Biochemist: The target is a PilZ domain-containing protein from Pseudomonadota, possibly just one domain of it. The site combines helix, strand and loop surfaces.

The target sequence: MSQIDPNETQTMFKPVHRDRRALPRVTLSCPGKVILPGGDVVNVMIYDLSRDGLQIRCGKKAAHAINPSGKAVKDGAAPLEIQVLFYVPLDSGKGRVKAKGKLMYFSLIAPDIVTLGLKFKSISSSGVEHLRSVVKSALEAL

The starting minibinder, with 64 residues: QSEEEIRAQIQTAIVIAQAIISAKGKPSSKAESIFRRMQREAKNGELTKEELKKFLRELLKELQ

Structure prediction before any mutation:
Amino acid sequence: MSQIDPNETQTMFKPVHRDRRALPRVTLSCPGKVILPGGDVVNVMIYDLSRDGLQIRCGKKAAHAINPSGKAVKDGAAPLEIQVLFYVPLDSGKGRVKAKGKLMYFSLIAPDIVTLGLKFKSISSSGVEHLRSVVKSALEAL
Amino acid sequence: QSEEEIRAQIQTAIVIAQAIISAKGKPSSKAESIFRRMQREAKNGELTKEELKKFLRELLKELQ
Repeated sequence: MSQIDPNETQTMFKPVHRDRRALPRVTLSCPGKVILPGGDVVNVMIYDLSRDGLQIRCGKKAAHAINPSGKAVKDGAAPLEIQVLFYVPLDSGKGRVKAKGKLMYFSLIAPDIVTLGLKFKSISSSGVEHLRSVVKSALEAL
Repeated sequence: QSEEEIRAQIQTAIVIAQAIISAKGKPSSKAESIFRRMQREAKNGELTKEELKKFLRELLKELQ
């Protein structure tokens, strides 16, 4: 099994147990990248995944590069579309997932941690197939 | 692996499946029905590993 992320010992998905009486919702810790309109890339963490979208966390400088206005749909701003790239583990290696989302919220949650909430707009077709494989493998393993 | 780890893996897979469905636009009425039934049953008590697996299988059928 080859590994691509040498700076952390973390796997792509580290689910955290949540309230058992609520709908499934997981906290994940997954390195990712945001692709800016000019093609520049910003490193982020994919922190939370839900039915409707995902949460990204990054430092203030990265957050400013992604969203210079500092406003989101929650603040009445027009939807900013953000493209995110991350990898998921497959039996054959790693699968690249590209997703687009609308920036719904944007806030500082610690001295140098900004959280960005994205609502899914699309996932690339190859990304969908990789995610389907993850789901299928999890079901077959269990 | 502990029972809690297995449950978390199934829950993660469920969330991923739902995210795929959501990313394709409006979910089918069948997908929405699965989600609502899951919400309802979760409020009535903790879902077992077997119940979570059942919902995951249903969701997997809704993926393309």

Structural biologist: Every structure and outcome we discuss is computed, and none comes from a binding measurement.

Biochemist: What happens with p.Ala8Val + p.Gln18Leu, in the binder's first helix?

Structural biologist: Ala8 has no lasting partner, while Gln18 lies against target Arg51. Predicted affinity is essentially unchanged, so the start remains our reference, the best design so far. The binder shifts, and neither new side chain settles against the target, suggesting that the glutamine contact is dispensable.

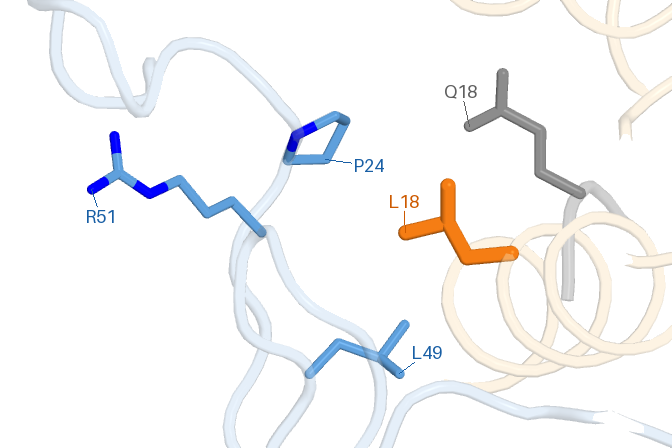
Binder p.Gln18Leu near target Pro24, Leu49 and Arg51, with the old side chain gray, the new orange and target residues blue. Dashes in these pictures mark polar contacts in a single prediction; a bond that most other predictions lack is treated as absent in the text.

Biochemist: And p.Gln11Arg, in the same helix?

Structural biologist: Gln11 rests on target Pro24. Predicted affinity increases, making this the reference. Arg11 only grazes target Val26, while binder Gln9 picks up target Leu142 and binder Gln39 leaves target Leu23. These contacts do not readily explain the gain.

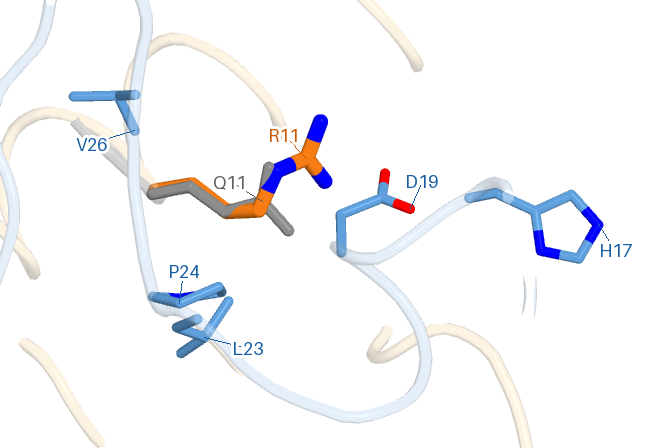
Binder p.Gln11Arg with target His17, Asp19, Leu23, Pro24 and Val26.

Biochemist: What about p.Ile10Val + p.Gln18Gly?

Structural biologist: Ile10 touches target Leu142, and Gln18 target Arg51. The pair greatly outperforms in silico and is carried forward. Val10 meets target Ala138 as well as Leu142, and Gly18 hardly reaches Arg51. Binder Ile6, Gln9 and Ala13 gain target Ala141, Ala138 and Val135, respectively. Smaller side chains may let the helix sit closer, though neither change can be credited alone.

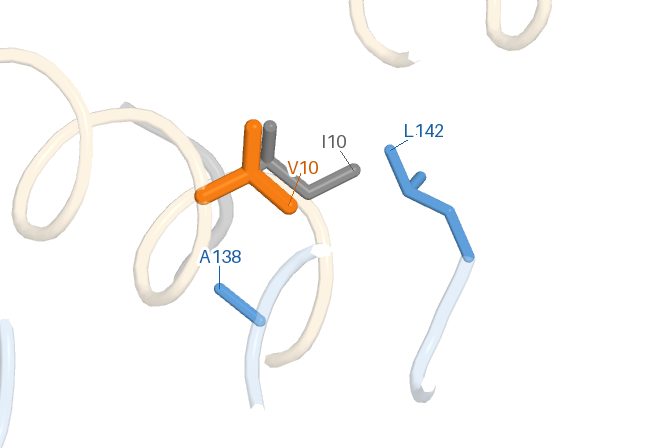
Binder p.Ile10Val with target Ala138 and Leu142.

Biochemist: How does p.Ala19Ile fare?

Structural biologist: Ala19, in the first helix, sits against target Phe120. Predicted affinity decreases sharply, so the reference stands. Ile19 adds target Leu49, Ser50 and Arg51, but the contacts just gained by binder Ile6, Gln9 and Ala13 disappear. In this setting, the extra bulk may lever the helix away.

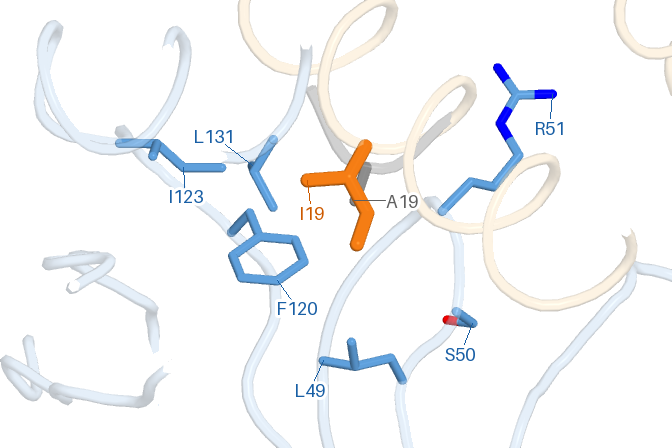
Binder p.Ala19Ile with target Leu49, Ser50, Arg51 and Phe120.

Biochemist: And the step p.Ile14Leu + p.Ala23Lys + p.Lys53Gln?

Structural biologist: Ile14 brushes target Leu23, Ala23 meets target Ser122 and Ile123, and Lys53, in the third helix, lies on target Leu139 and Leu142. This design underperforms in silico by a wide margin. The binder moves, with Leu14 out of steady contact, Lys23 skimming target Phe120 to Ser122, and Gln53 keeping the same partners. Lysine may be too long here, but the changes are not separated.

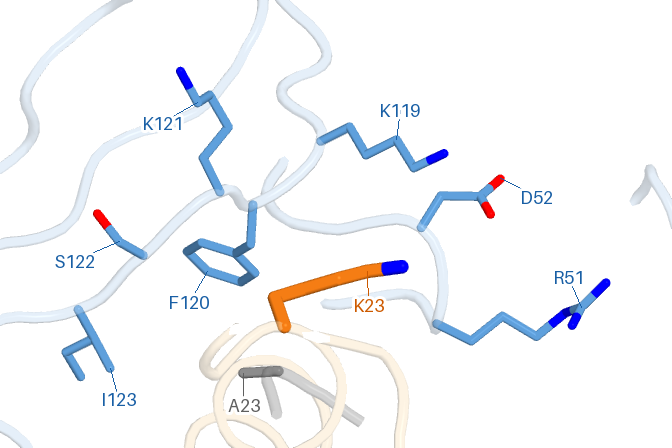
Binder p.Ala23Lys with target Phe120, Lys121, Ser122 and Ile123.

Biochemist: What does p.Ala19Ile + p.Lys43Asn do?

Structural biologist: Ala19 touches target Phe120, while Lys43, in the second helix, has no stable partner. There is a large decrease in predicted affinity. Ile19 again adds target Leu49 to Arg51, binder Ile6 again loses target Ala141, and Asn43 stays unengaged. The asparagine apparently cannot offset the bulk at position 19.

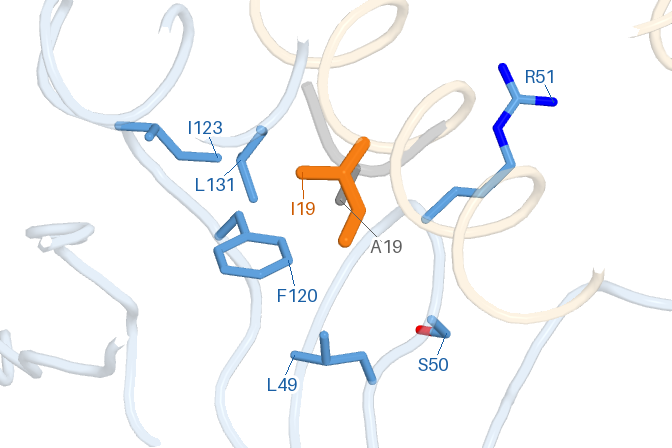
Binder p.Ala19Ile among target Leu49, Arg51, Phe120, Ile123 and Leu131.

Biochemist: And p.Glu4Ala + p.Gln9Thr + p.Ile16Val?

Structural biologist: Along the first helix, Glu4 lacks a steady partner, Gln9 meets target Ala138, and Ile16 lies on target Leu131 and Val135. Predicted affinity decreases. Thr9 and Val16 keep those partners, but binder Ile6 loses target Ala141. Valine may fill the hydrophobic patch less completely, although the other changes could contribute.

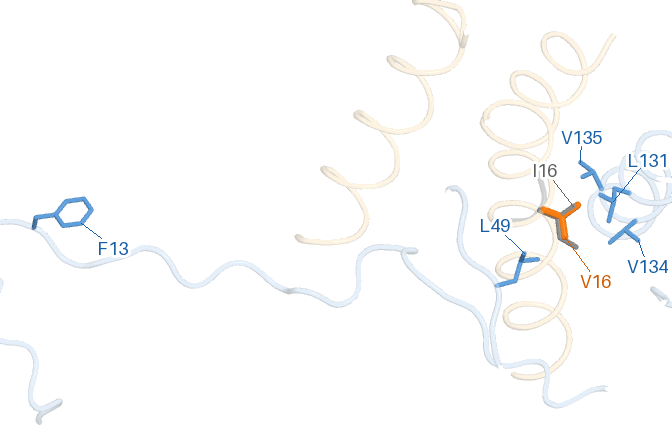
Binder p.Ile16Val with target Leu131, Val134 and Val135.

Biochemist: What about p.Ala23Gln?

Structural biologist: Ala23, late in the first helix, nestles against target Ser122 and Ile123. The variant heavily underperforms in silico, even though Gln23 hydrogen-bonds to the Ile123 backbone. That bond probably does not repay the cost of fitting a larger polar group and stripping away its water.

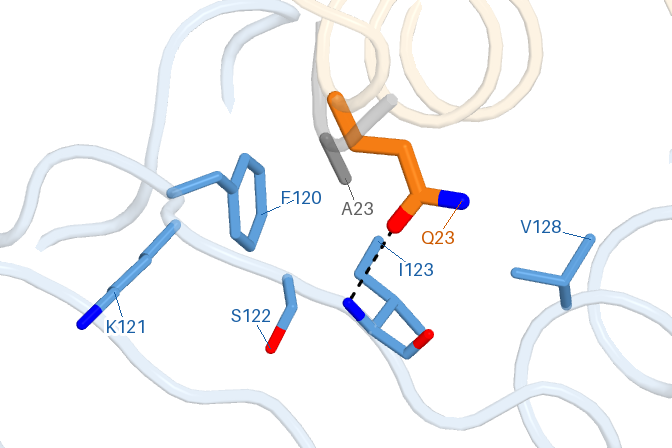
Binder p.Ala23Gln with target Ser122, Ile123 and Val128.

Biochemist: And p.Ala23Gly + p.Leu60Ala?

Structural biologist: Ala23 has those same partners, and Leu60, in the third helix, covers target Val135, Lys136 and Leu139. Predicted affinity decreases steeply. Gly23 makes a backbone hydrogen bond with target Ile123, while Ala60 scarcely reaches Leu139. Lost hydrophobic burial, glycine's weak helix propensity, or both could be responsible.

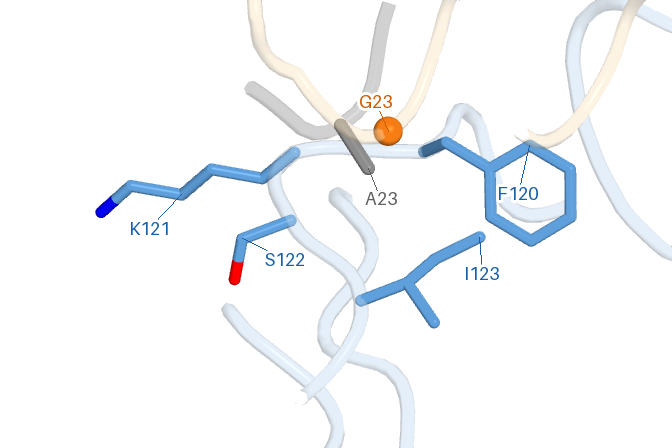
Binder p.Ala23Gly with target Phe120, Lys121, Ser122 and Ile123.

Biochemist: How about p.Gln9Ile + p.Phe35Ser + p.Ala42Asp?

Structural biologist: Gln9 touches target Ala138. In the second helix, Phe35 lies against target Arg51, and Ala42 has no regular contact. In silico, the combination greatly underperforms. Ile9 keeps Ala138, Ser35 only brushes Arg51, and Asp42 finds no partner. Aromatic rings pair well with arginine's charged group, so losing the ring is a plausible, unisolated cause.

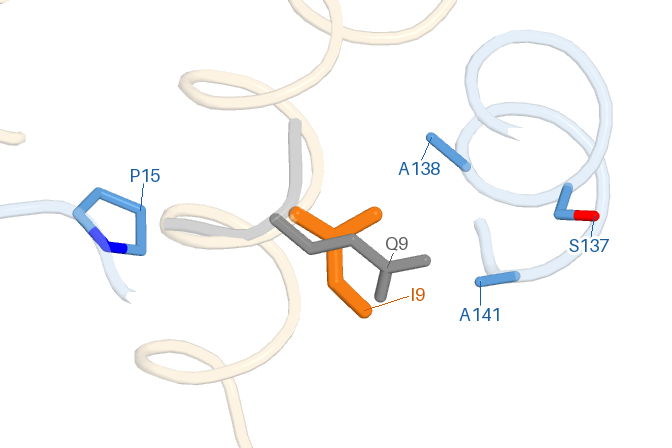
Binder p.Gln9Ile with target Pro15, Ser137, Ala138 and Ala141.

Biochemist: What follows from p.Arg11Val?

Structural biologist: Arg11 makes glancing contact with target Val26. Replacing it decreases predicted affinity. Val11 meets target His17, Leu23 and Val26, yet binder Ile6, Gln9 and Val15 lose contacts, and binder Arg7 approaches the like charge of target Arg20. Those costs may outweigh the local packing.

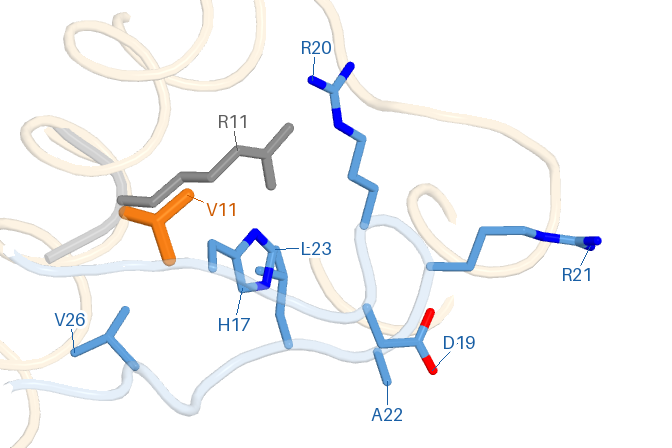
Binder p.Arg11Val with target His17, Arg20, Leu23 and Val26.

Biochemist: And p.Gln9Arg + p.Ala42Phe?

Structural biologist: Gln9 rests on target Ala138, and Ala42 is unengaged. This step underperforms the reference in silico. Arg9 trades Ala138 for a hydrogen bond to target Ser137, while binder Phe42 and Met38 reach target Leu23. Packing at Ala138 may matter more than these additions, but the contacts do not settle it.

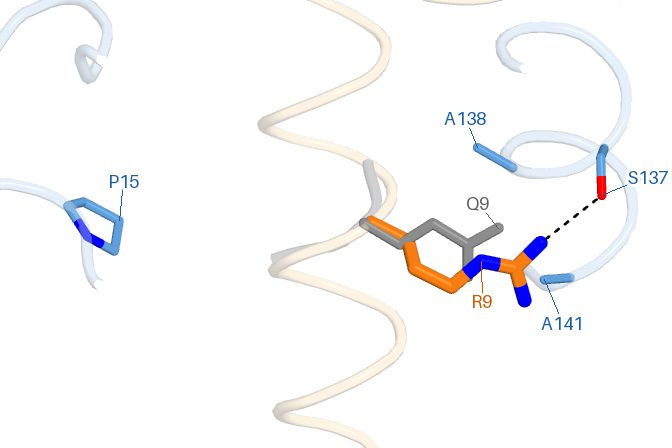
Binder p.Gln9Arg with target Pro15, Ser137, Ala138 and Ala141.

Biochemist: What about p.Ile14Thr + p.Glu32Tyr + p.Leu52Phe?

Structural biologist: Each sits in a different helix. Ile14 grazes target Leu23, Glu32 forms a salt bridge with target Arg51, and Leu52 brushes target Leu142. Predicted affinity decreases. The binder repositions, with Phe52 against Leu142 and neither Thr14 nor Tyr32 holding the target. The missing salt bridge is one possible reason.

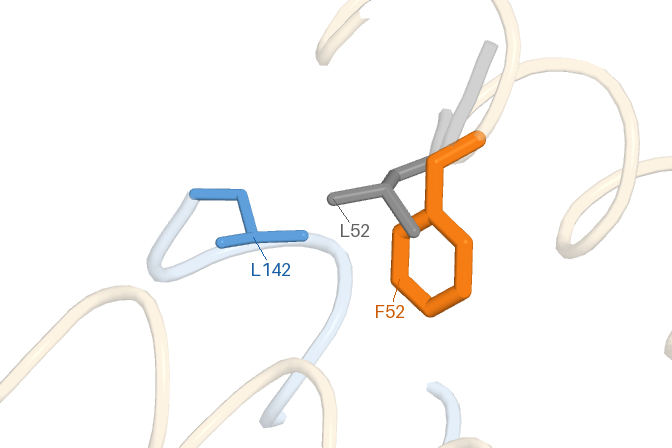
Binder p.Leu52Phe beside target Leu142, with the old binder overlaid on the new pose.

Biochemist: And p.Ala19Ile + p.Ile20Leu + p.Lys43Asn?

Structural biologist: Ala19 meets target Phe120, Ile20 touches target Val128 and Leu131, and Lys43 has no stable partner. Predicted affinity increases, and this becomes the reference. In a shifted pose, Ile19 adds target Leu49, Ser50 and Arg51, Leu20 adds target Arg132, and Asn43 lies against target Val16, their backbones hydrogen-bonded.

Only Leu20 distinguishes this from the earlier p.Ala19Ile + p.Lys43Asn design, so it makes the difference in that background. Leucine branches farther from the backbone than isoleucine, which may let the helix settle with Ile19 accommodated.

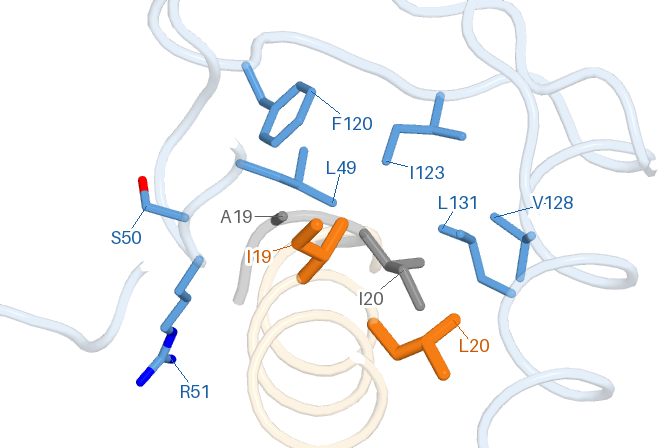
Binder p.Ala19Ile + p.Ile20Leu with target Leu49, Arg51, Phe120, Val128 and Leu131.

Biochemist: What does p.Ser22Ala do?

Structural biologist: Ser22, in the first helix, hydrogen-bonds to target Arg51. Predicted affinity holds about level, and the reference stays. Ala22 only skims Arg51, while binder Lys49 gains a hydrogen bond to the backbone of target Leu142. The serine's bond seems either modest in value or compensated.

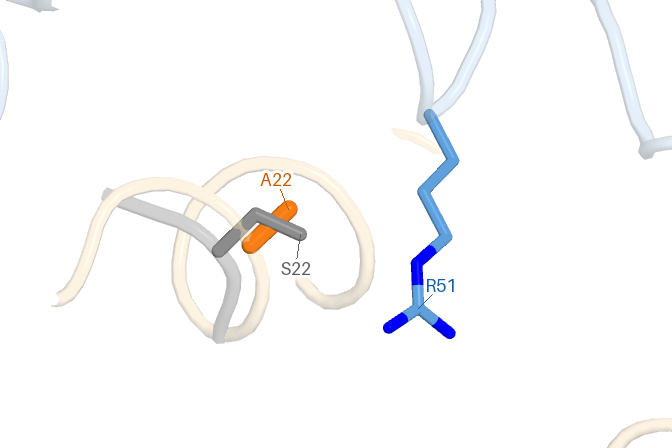
Binder p.Ser22Ala beside target Arg51.

Biochemist: And p.Gly25Pro + p.Phe35Tyr?

Structural biologist: Gly25 is in a loop without lasting target contact, and Phe35 lies on target Arg51. The design performs comparably in silico, so neither change is kept. Pro25 stays unengaged and Tyr35 retains Arg51, suggesting that either aromatic ring serves.

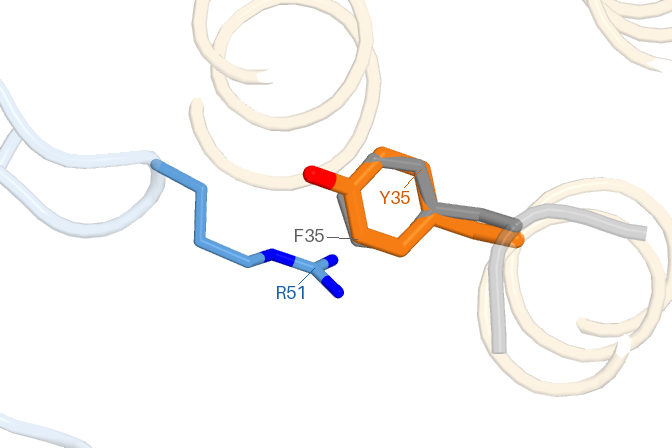
Binder p.Phe35Tyr beside target Arg51.

Biochemist: Which design is best overall?

Structural biologist: The one carrying p.Ile10Val + p.Gln11Arg + p.Gln18Gly + p.Ala19Ile + p.Ile20Leu + p.Lys43Asn. It far outperforms the start in silico, and its interface is predicted with confidence.

Its sequence: QSEEEIRAQVRTAIVIAGILISAKGKPSSKAESIFRRMQREANNGELTKEELKKFLRELLKELQ

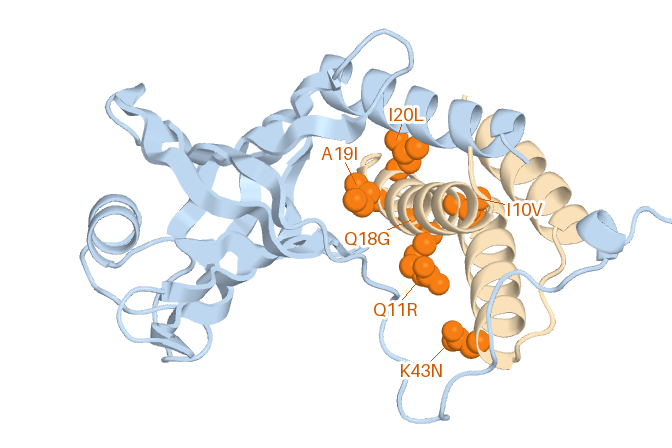
The final complex, with the target pale blue, the binder pale orange and side chains that differ from the start as orange spheres.

Biochemist: So what does this target want from a binder?

Structural biologist: The predictions favor a closely fitting hydrophobic face on the first helix. Binder Val15 and Ile19 cover the target around Leu49 and Ser50, with Ile19 reaching Phe120, while binder Ile16 and Leu20 meet the target helix around Leu131. Ile19 is favored only alongside Leu20, and the smaller Val10 and Gly18 are favored as a pair. At position 11, arginine is preferred to glutamine or valine, and it ends up against target Phe13.

Around that core, the best model flanks target Arg51 with acidic Glu32 and an aromatic ring at binder position 35. Binder Leu60 covers target Val135 and Lys136, and binder Asn43, Leu47 and Lys49 make backbone hydrogen bonds with the target's N-terminal loop.

The predictions favor keeping alanine at binder position 23 and avoiding long polar side chains there. Less certainly, because those changes come in combinations, they argue against trimming binder Ile16, Phe35 or Leu60, or removing Glu32's charge. They also discourage adding local contacts at the expense of how the rest of the helix sits.